# Editing a nanobody against a bacterial DUF3764 protein

The target was a bacterial DUF3764 domain-containing protein, possibly represented here by just one domain, and the binder was a nanobody (VHH) of 124 residues.

Target sequence: METTVWTFSLSVPFAEWAAIYDSDDVAKMHADAGVQSLFRGVSKEDPAKVCAVQTAPVGVAQKLFEDNKEMIAGAGHVIETTVIHAYVDA

Starting nanobody: QVQLVESGGGLVQPGGSLRLSCAASGFNFIIYTMNWVRQPPGKGLEWVSGIGMFGRSTTYADSVEGRFTIIRDNDKKMVYLQMTSLKTEDTAVYYCAREKAGSGSGSGRFGGVEGQGTQVTVSS

Here is the predicted structure of the unmutated complex.
Amino acid sequence: METTVWTFSLSVPFAEWAAIYDSDDVAKMHADAGVQSLFRGVSKEDPAKVCAVQTAPVGVAQKLFEDNKEMIAGAGHVIETTVIHAYVDA
Amino acid sequence: QVQLVESGGGLVQPGGSLRLSCAASGFNFIIYTMNWVRQPPGKGLEWVSGIGMFGRSTTYADSVEGRFTIIRDNDKKMVYLQMTSLKTEDTAVYYCAREKAGSGSGSGRFGGVEGQGTQVTVSS
Repeated sequence: METTVWTFSLSVPFAEWAAIYDSDDVAKMHADAGVQSLFRGVSKEDPAKVCAVQTAPVGVAQKLFEDNKEMIAGAGHVIETTVIHAYVDA
Repeated sequence: QVQLVESGGGLVQPGGSLRLSCAASGFNFIIYTMNWVRQPPGKGLEWVSGIGMFGRSTTYADSVEGRFTIIRDNDKKMVYLQMTSLKTEDTAVYYCAREKAGSGSGSGRFGGVEGQGTQVTVSS
């Protein structure tokens, strides 16, 4: 298990991106893969910037990202702005 | 311009099969849940089936479960309804409809009918 912290910029308002991220379809995809969303929110300094935090088996969160890039971009996530940091529980 | 174009309807005998198609354009197809709805002669709209954004979550009205299969192809922006074991009560105009993300599949919450529909007639 690892924790991944994601930051990226949006091409749509946060509410539109969040409606997709919070949707039942995304929740099912996460659950099927063993991904748990711990947080998702917008930057206080930049309304187009998001932080999302997930736990998952090692490599799974990044694999879902790579496998679903078209849908992720379609939801307003600007792919080239993505920064990922992975952490393990000691 | 949002377009949903239904096709594949026709006249079939009871027990027959048809495959309906819906071509989508003018909107971000992959972030919508898609549905088939139908309007029987002289009646209002009736929800038939729904499919989630990833093509994995499917739901069906009790009257069609086990006989109809909904499929989507996100690359081609298509929705299909494979119908088998057709009955006279399946006679209707069939429409595909889109539903914004955040609504559950099969909820019957859709933004309304936007295409012309395709006529399915099941008659001996």

All structures and effects described here are model predictions, untested by experiment. Residues are numbered sequentially along each chain, without an antibody numbering scheme.

The site was mostly helical and drew on two stretches of the target, E16 to M29 and N68 to A75. It mixed nonpolar residues, including I20, V26, M29 and M71, with charged ones such as D25, K28 and E70.

In the starting model, binder N28 hydrogen-bonded to the backbone of target G74. Binder I30 lay against target E70 and M71, and binder I31 against target I20 and G74. Binder M53 met target I20, D25 and M71, with a backbone hydrogen bond to D25, while its neighbour F54 covered target D25, V26, M29 and M71. Binder D75 sat near the similarly charged target E70.

A script chose the edits. Each step was made on, and compared with, the working design, meaning the best design up to that point.

## Step 1: F54N/G102Y

F54N/G102Y in the binder greatly weakened predicted binding. F54 had rested on target D25, V26, M29 and M71, while G102 had only grazed target A19 and S23. The variant could not be placed reliably, so its contacts were unknown. Losing an aromatic ring at 54 or adding one at 102 could each have done harm, and this step could not separate them. The starting nanobody remained the working design.

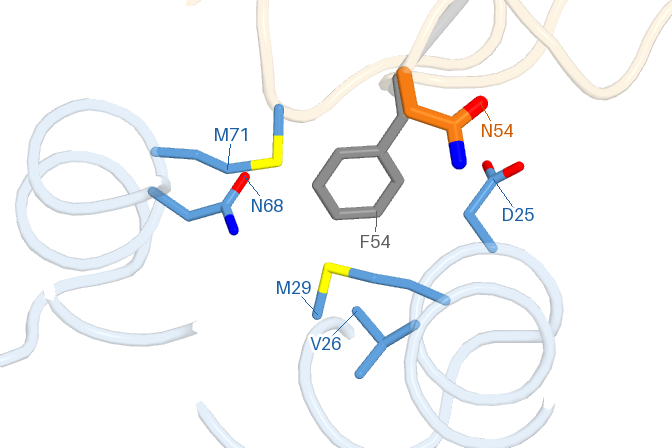
F54N, with the variant overlaid on the earlier pose, showing the old side chain in gray, the new one in orange, and target D25, V26, M29, N68 and M71 in blue. Each close-up shows one of several predicted models, with close polar atoms joined by dashes; a bond that most other predictions lack is treated as absent in the text.

## Step 2: G52R

In this binder, G52R sharply reduced modelled binding. The glycine had made slight contact with target D25, and the arginine variant had no dependable binding pose. An arginine near an aspartate might seem to promise a salt bridge, but glycine has no side chain and often occupies places where nothing larger fits. Crowding was a plausible cause, and the edit was dropped.

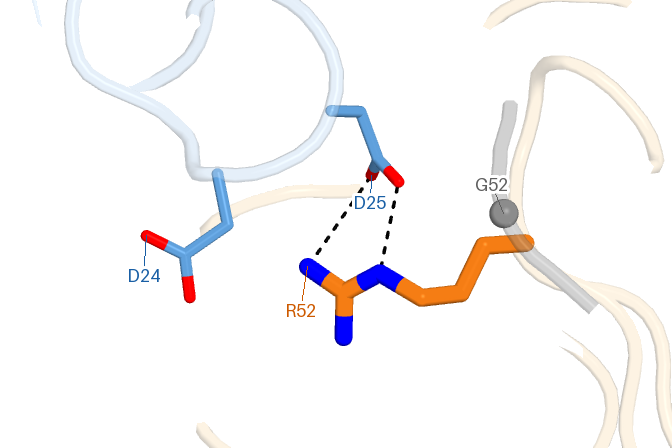
G52R beside target D24 and D25.

## Step 3: I30L

The I30L variant was computed to be beneficial. Leucine lay against target E70 and M71, just as isoleucine had, so the contacts alone did not explain the gain. The two residues are equal in size, but leucine branches farther from the backbone and may have fitted this surface more comfortably. I30L entered the working design.

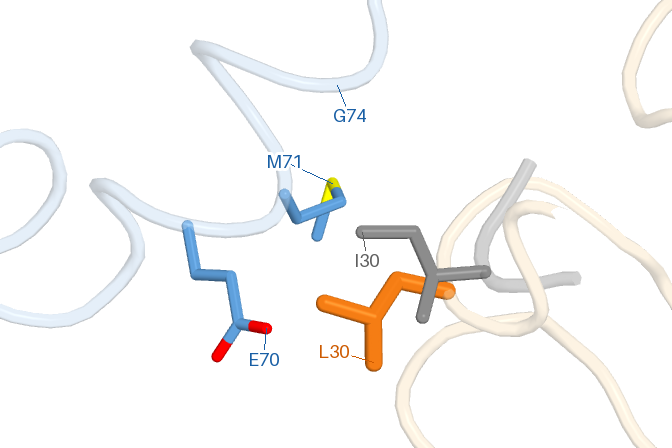
I30L with target E70, M71 and G74.

## Step 4: F54L

The F54L variant was predicted to lose affinity. Leucine kept phenylalanine's contacts with target M29 and M71 but gave up those with D25 and V26. A new contact between binder R56 and target K28 did not make up the difference. Nonpolar character alone seemed insufficient here, probably because the broad ring covered more of the site. F54 was retained.

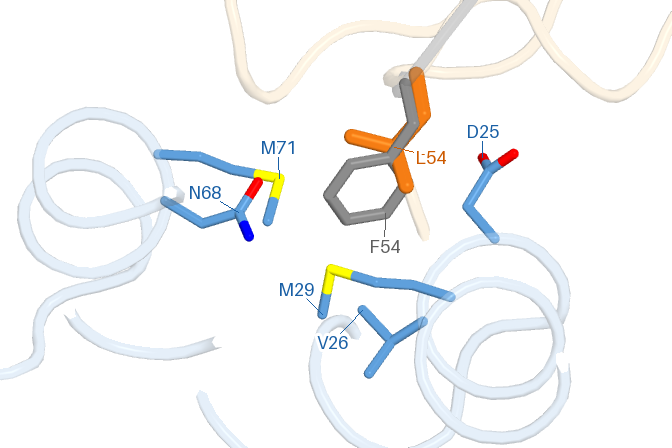
F54L among target D25, V26, M29, N68 and M71.

## Step 5: L30A

L30A in the binder weakened computed binding. Leucine had reached both E70 and M71 on the target, whereas alanine reached only M71. Elsewhere, a salt bridge between binder K100 and target E16 disappeared. A lone methyl group was probably too short to fill this part of the interface, and L30 stayed.

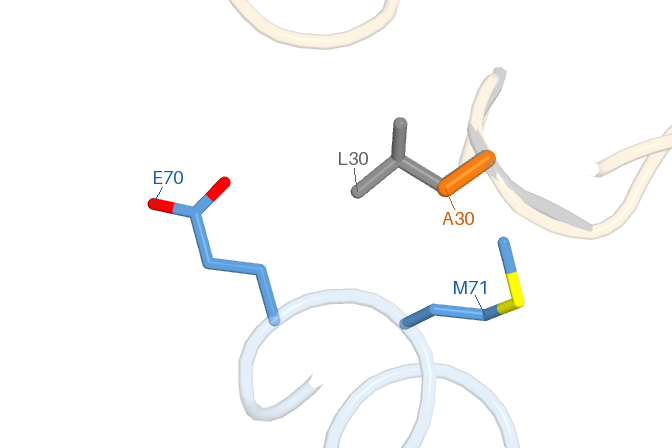
L30A next to target E70 and M71.

## Step 6: G52F

In this binder, G52F severely reduced predicted binding. Where glycine had lightly brushed target D25, phenylalanine left the nanobody without a reliable placement. A charged residue and an aromatic one had now fared alike, which pointed to their shared bulk as the likely problem. The working design kept G52.

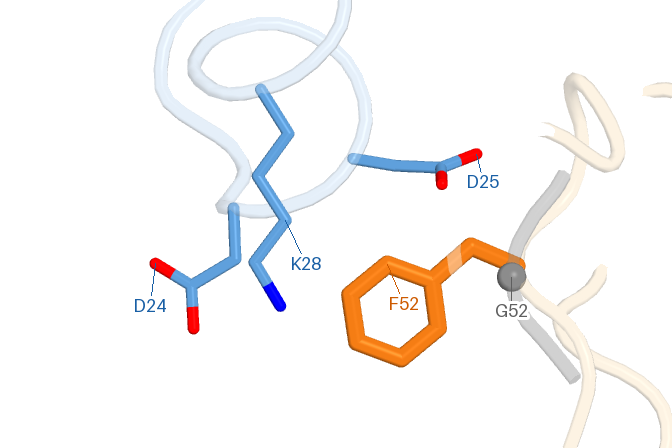
G52F near target D24, D25 and K28.

## Step 7: N28Q/G106S

The computed verdict on N28Q/G106S was favorable. In the working design, binder N28 by now only skimmed target G74, and the longer glutamine settled against it. A glycine in a helix leaves the backbone exposed to a side chain that can reach it. Binder position 106 had no consistent target contact as either glycine or serine. The visible change was therefore at 28, but neither edit was tested alone, so the gain belonged to the pair. Both were carried forward.

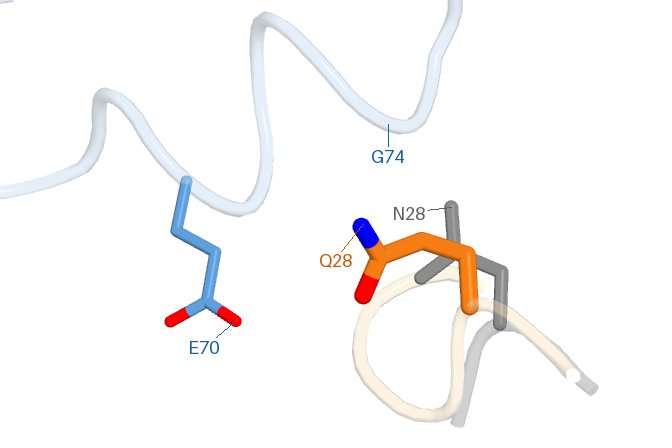
N28Q with target E70 and G74.

## Step 8: Q28F

The Q28F variant was expected to lose a great deal of affinity. Glutamine had rested against target G74, but with phenylalanine no trustworthy pose emerged. A rigid ring that lacks an amide's hydrogen-bonding groups may have been a poor partner for exposed backbone. Q28 remained.

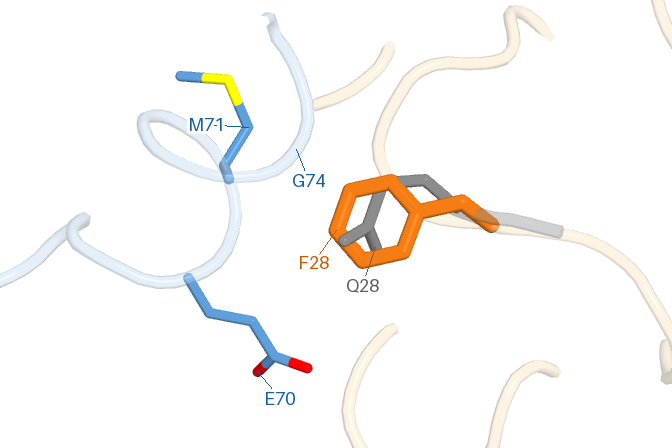
Q28F beside target E70, M71 and G74.

## Step 9: R56S

R56S in the binder strengthened predicted binding. Arginine had formed a salt bridge with target D32, whereas serine made only glancing contact with target K28. Meanwhile, binder M53 gained a contact with target V26. Salt bridges at a surface often contribute little, since both charges interact well with water, and removing the long side chain may have let the nearby nonpolar residues seat better. R56S joined I30L and N28Q/G106S in the working design.

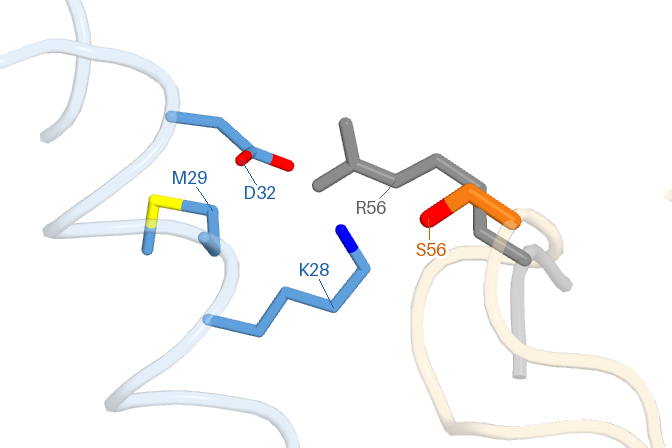
R56S with target K28, M29 and D32.

## Step 10: I31E

In this binder, I31E greatly reduced modelled binding. Isoleucine had nestled against target I20, G74 and A75, and the glutamate variant could not be positioned with confidence. Those target residues offer no positive charge, so burying a carboxylate there would probably strip away its water with little in return. The edit was discarded.

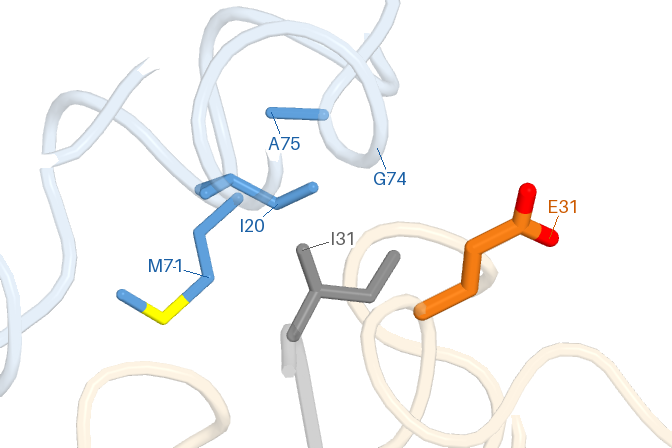
I31E among target I20, M71, G74 and A75.

## Step 11: F54N

On its own, F54N was computed to be detrimental. Of the ring's contacts with target D25, V26, M29 and M71, asparagine preserved only that with M29, as might be expected of a small polar residue on a largely nonpolar patch. The setback was milder than in step 1, although the working design had since changed, so the difference could not simply be assigned to G102Y. F54 was kept.

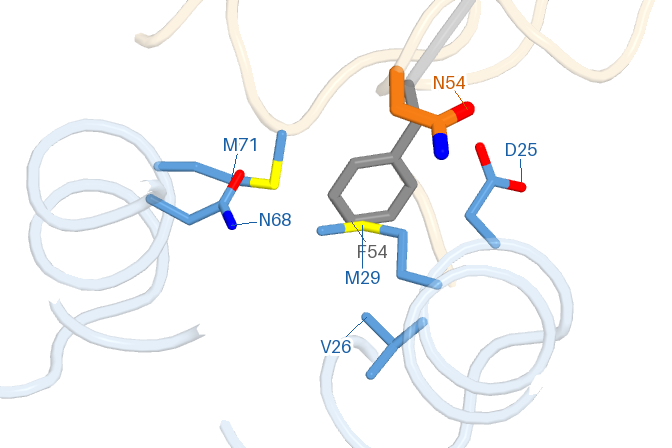
F54N with target D25, V26, M29, N68 and M71.

## Step 12: F54K

The F54K variant lost predicted affinity. Lysine made a hydrogen bond to target N68 but reproduced none of the ring's packing, and binder M53 lost its contact with target V26. Leucine, asparagine and lysine had each covered less of the patch than phenylalanine, which suggested that coverage mattered more than an added polar bond. The working design was unchanged.

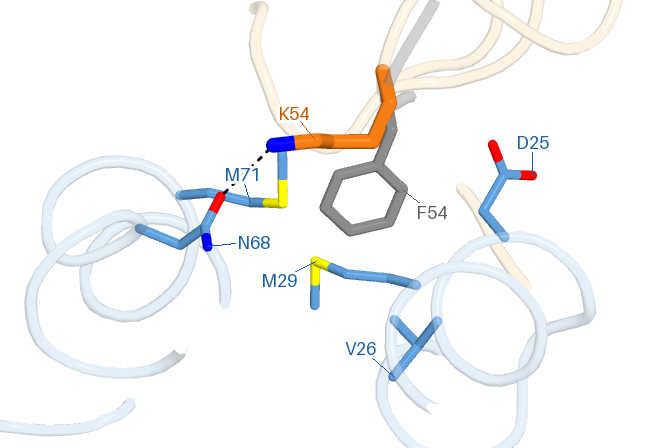
F54K alongside target D25, V26, M29, N68 and M71.

## Step 13: M53R/S57V

M53R/S57V in the binder weakened computed binding by a wide margin. Arginine kept methionine's packing and backbone hydrogen bond with target D25, and added a salt bridge to D25, a hydrogen bond to S23 and contact with I20. Valine leaned on target D25 and K28, where serine had merely grazed D25, and binder S56 also settled against K28.

Against these gains, position 53 let go of target V26 and M71, binder I31 lost target I20 and A75, and binder K77 lost its salt bridge with target E70. The new interactions apparently could not repay the disturbance to the nonpolar centre of the interface. Neither edit was kept.

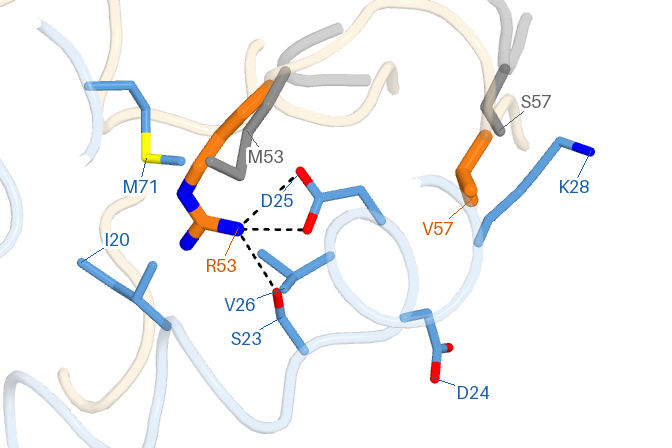
M53R/S57V with target I20, S23, D24, D25, V26, K28 and M71.

## Step 14: M53R

In this binder, M53R alone sharply reduced predicted binding. Methionine had engaged target D25, V26 and M71, while the variant found no dependable pose. Arginine was thus enough to cause a large loss without S57V. Despite the nearby aspartate, this position seemed to need a flexible nonpolar chain, and M53 stayed.

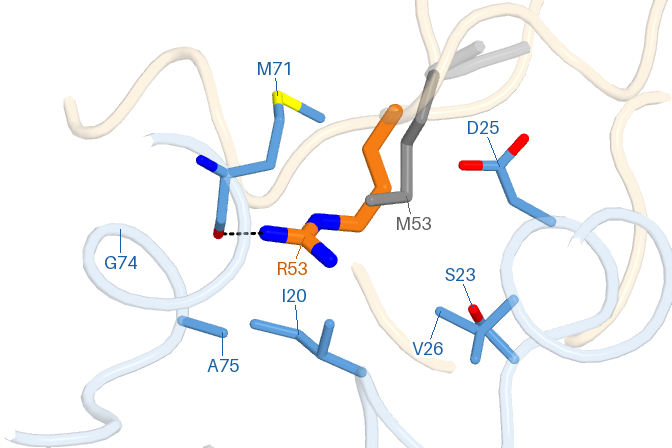
M53R amid target I20, S23, D25, V26, M71, G74 and A75.

## Step 15: L30R/F54G

The modelled verdict on L30R/F54G was strongly detrimental. L30 had lain against target E70 and M71, and F54 against target D25, V26, M29 and M71. The variant could not be placed reliably, so there was no evidence that arginine paired with E70. Removing both nonpolar side chains from around M71 was a likely cause, though each edit's share was unknown. Both were dropped.

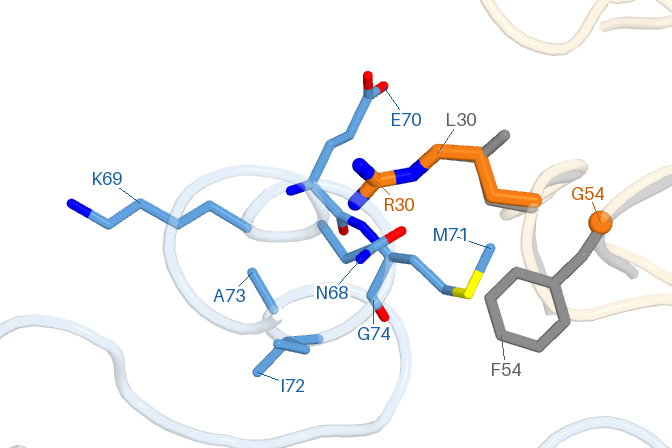
L30R/F54G, with the variant overlaid on the earlier pose, near target residues N68 through G74.

## Step 16: T33A

The T33A variant was expected to lose affinity. Threonine and alanine both made only faint contact with target D25, so the contacts did not explain the result. Threonine may have helped to hold the binder's own loops in shape, and it was retained.

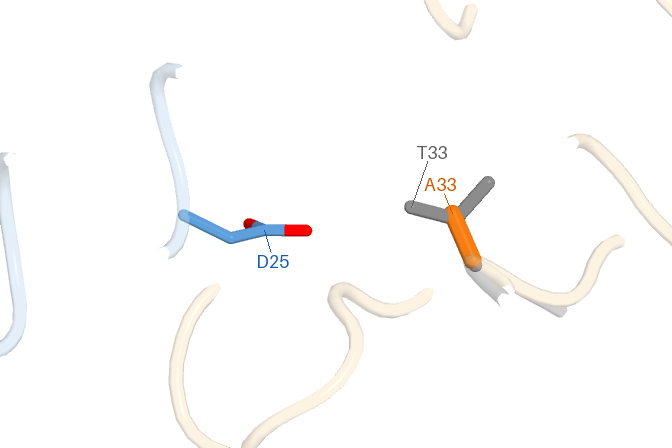
T33A beside target D25.

## Step 17: G102R

G102R in the binder weakened modelled binding. Like glycine, arginine only brushed target A19 and S23, adding an equally light touch on D24. Binder G104 gained a backbone hydrogen bond to target D24, but binder M53 lost target V26. As with F54K, a new polar bond seemed not to compensate for lost nonpolar packing. G102 remained.

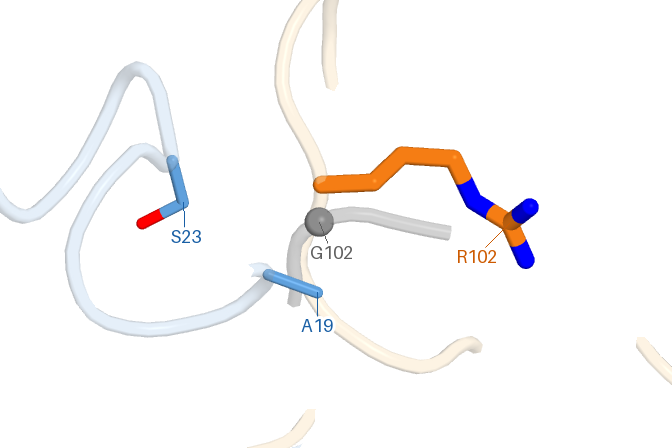
G102R near target A19 and S23.

## Step 18: I31H

In this binder, I31H severely reduced computed binding. Isoleucine had fitted against target I20, G74 and A75, and the histidine variant yielded no reliable complex. Together with I31E, this suggested that the trouble went beyond negative charge, and that the patch preferred a compact aliphatic residue to a polar one. The edit was not carried forward.

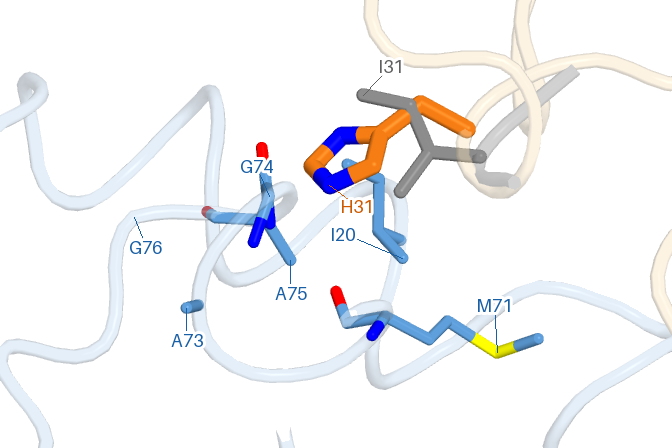
I31H, with the variant overlaid on the earlier pose, among target I20, M71, A73, G74, A75 and G76.

## The final design: N28Q/I30L/R56S/G106S

The best design overall was the one reached in step 9. It was predicted to bind far better than the starting nanobody, although confidence in its modelled interface was only moderate.

Final sequence: QVQLVESGGGLVQPGGSLRLSCAASGFQFLIYTMNWVRQPPGKGLEWVSGIGMFGSSTTYADSVEGRFTIIRDNDKKMVYLQMTSLKTEDTAVYYCAREKAGSGSSSGRFGGVEGQGTQVTVSS

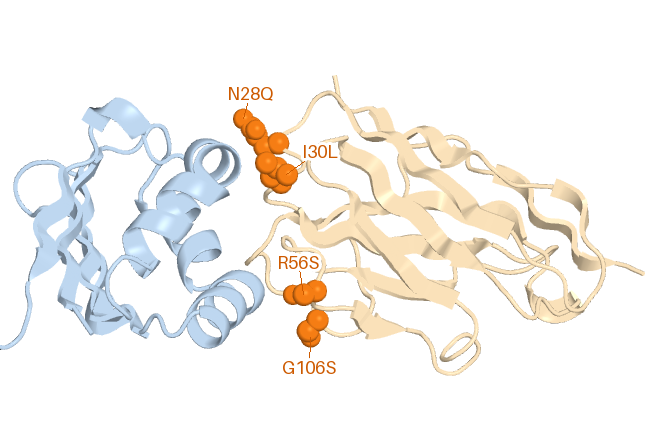
The whole final complex, with the target in pale blue, the binder in pale orange and the side chains changed by N28Q/I30L/R56S/G106S as orange spheres.

## What this target wants from a binder

The predictions favored close nonpolar packing around target M71, carried by binder positions 30, 31, 53 and 54. Among the residues tried, that meant leucine at 30 against target E70 and M71, isoleucine at 31 against I20, G74 and A75, methionine at 53 against D25, V26 and M71, and a broad phenylalanine ring at 54 across D25, V26, M29 and M71. Polar support came from a backbone hydrogen bond between binder M53 and target D25, and a salt bridge between binder K77 and target E70.

Around this centre, the models preferred glycine at binder positions 52 and 102, threonine over alanine at 33, and serine over arginine at 56. Glutamine at 28, lying against target G74, was favored in combination with serine at 106.

The predictions argued against bulk at 52, phenylalanine at 28, polar or charged replacements at 31, 53 and 54, and smaller side chains at 30 and 54. Wherever a variant gained a hydrogen bond or salt bridge while losing central nonpolar contacts, its predicted binding fell.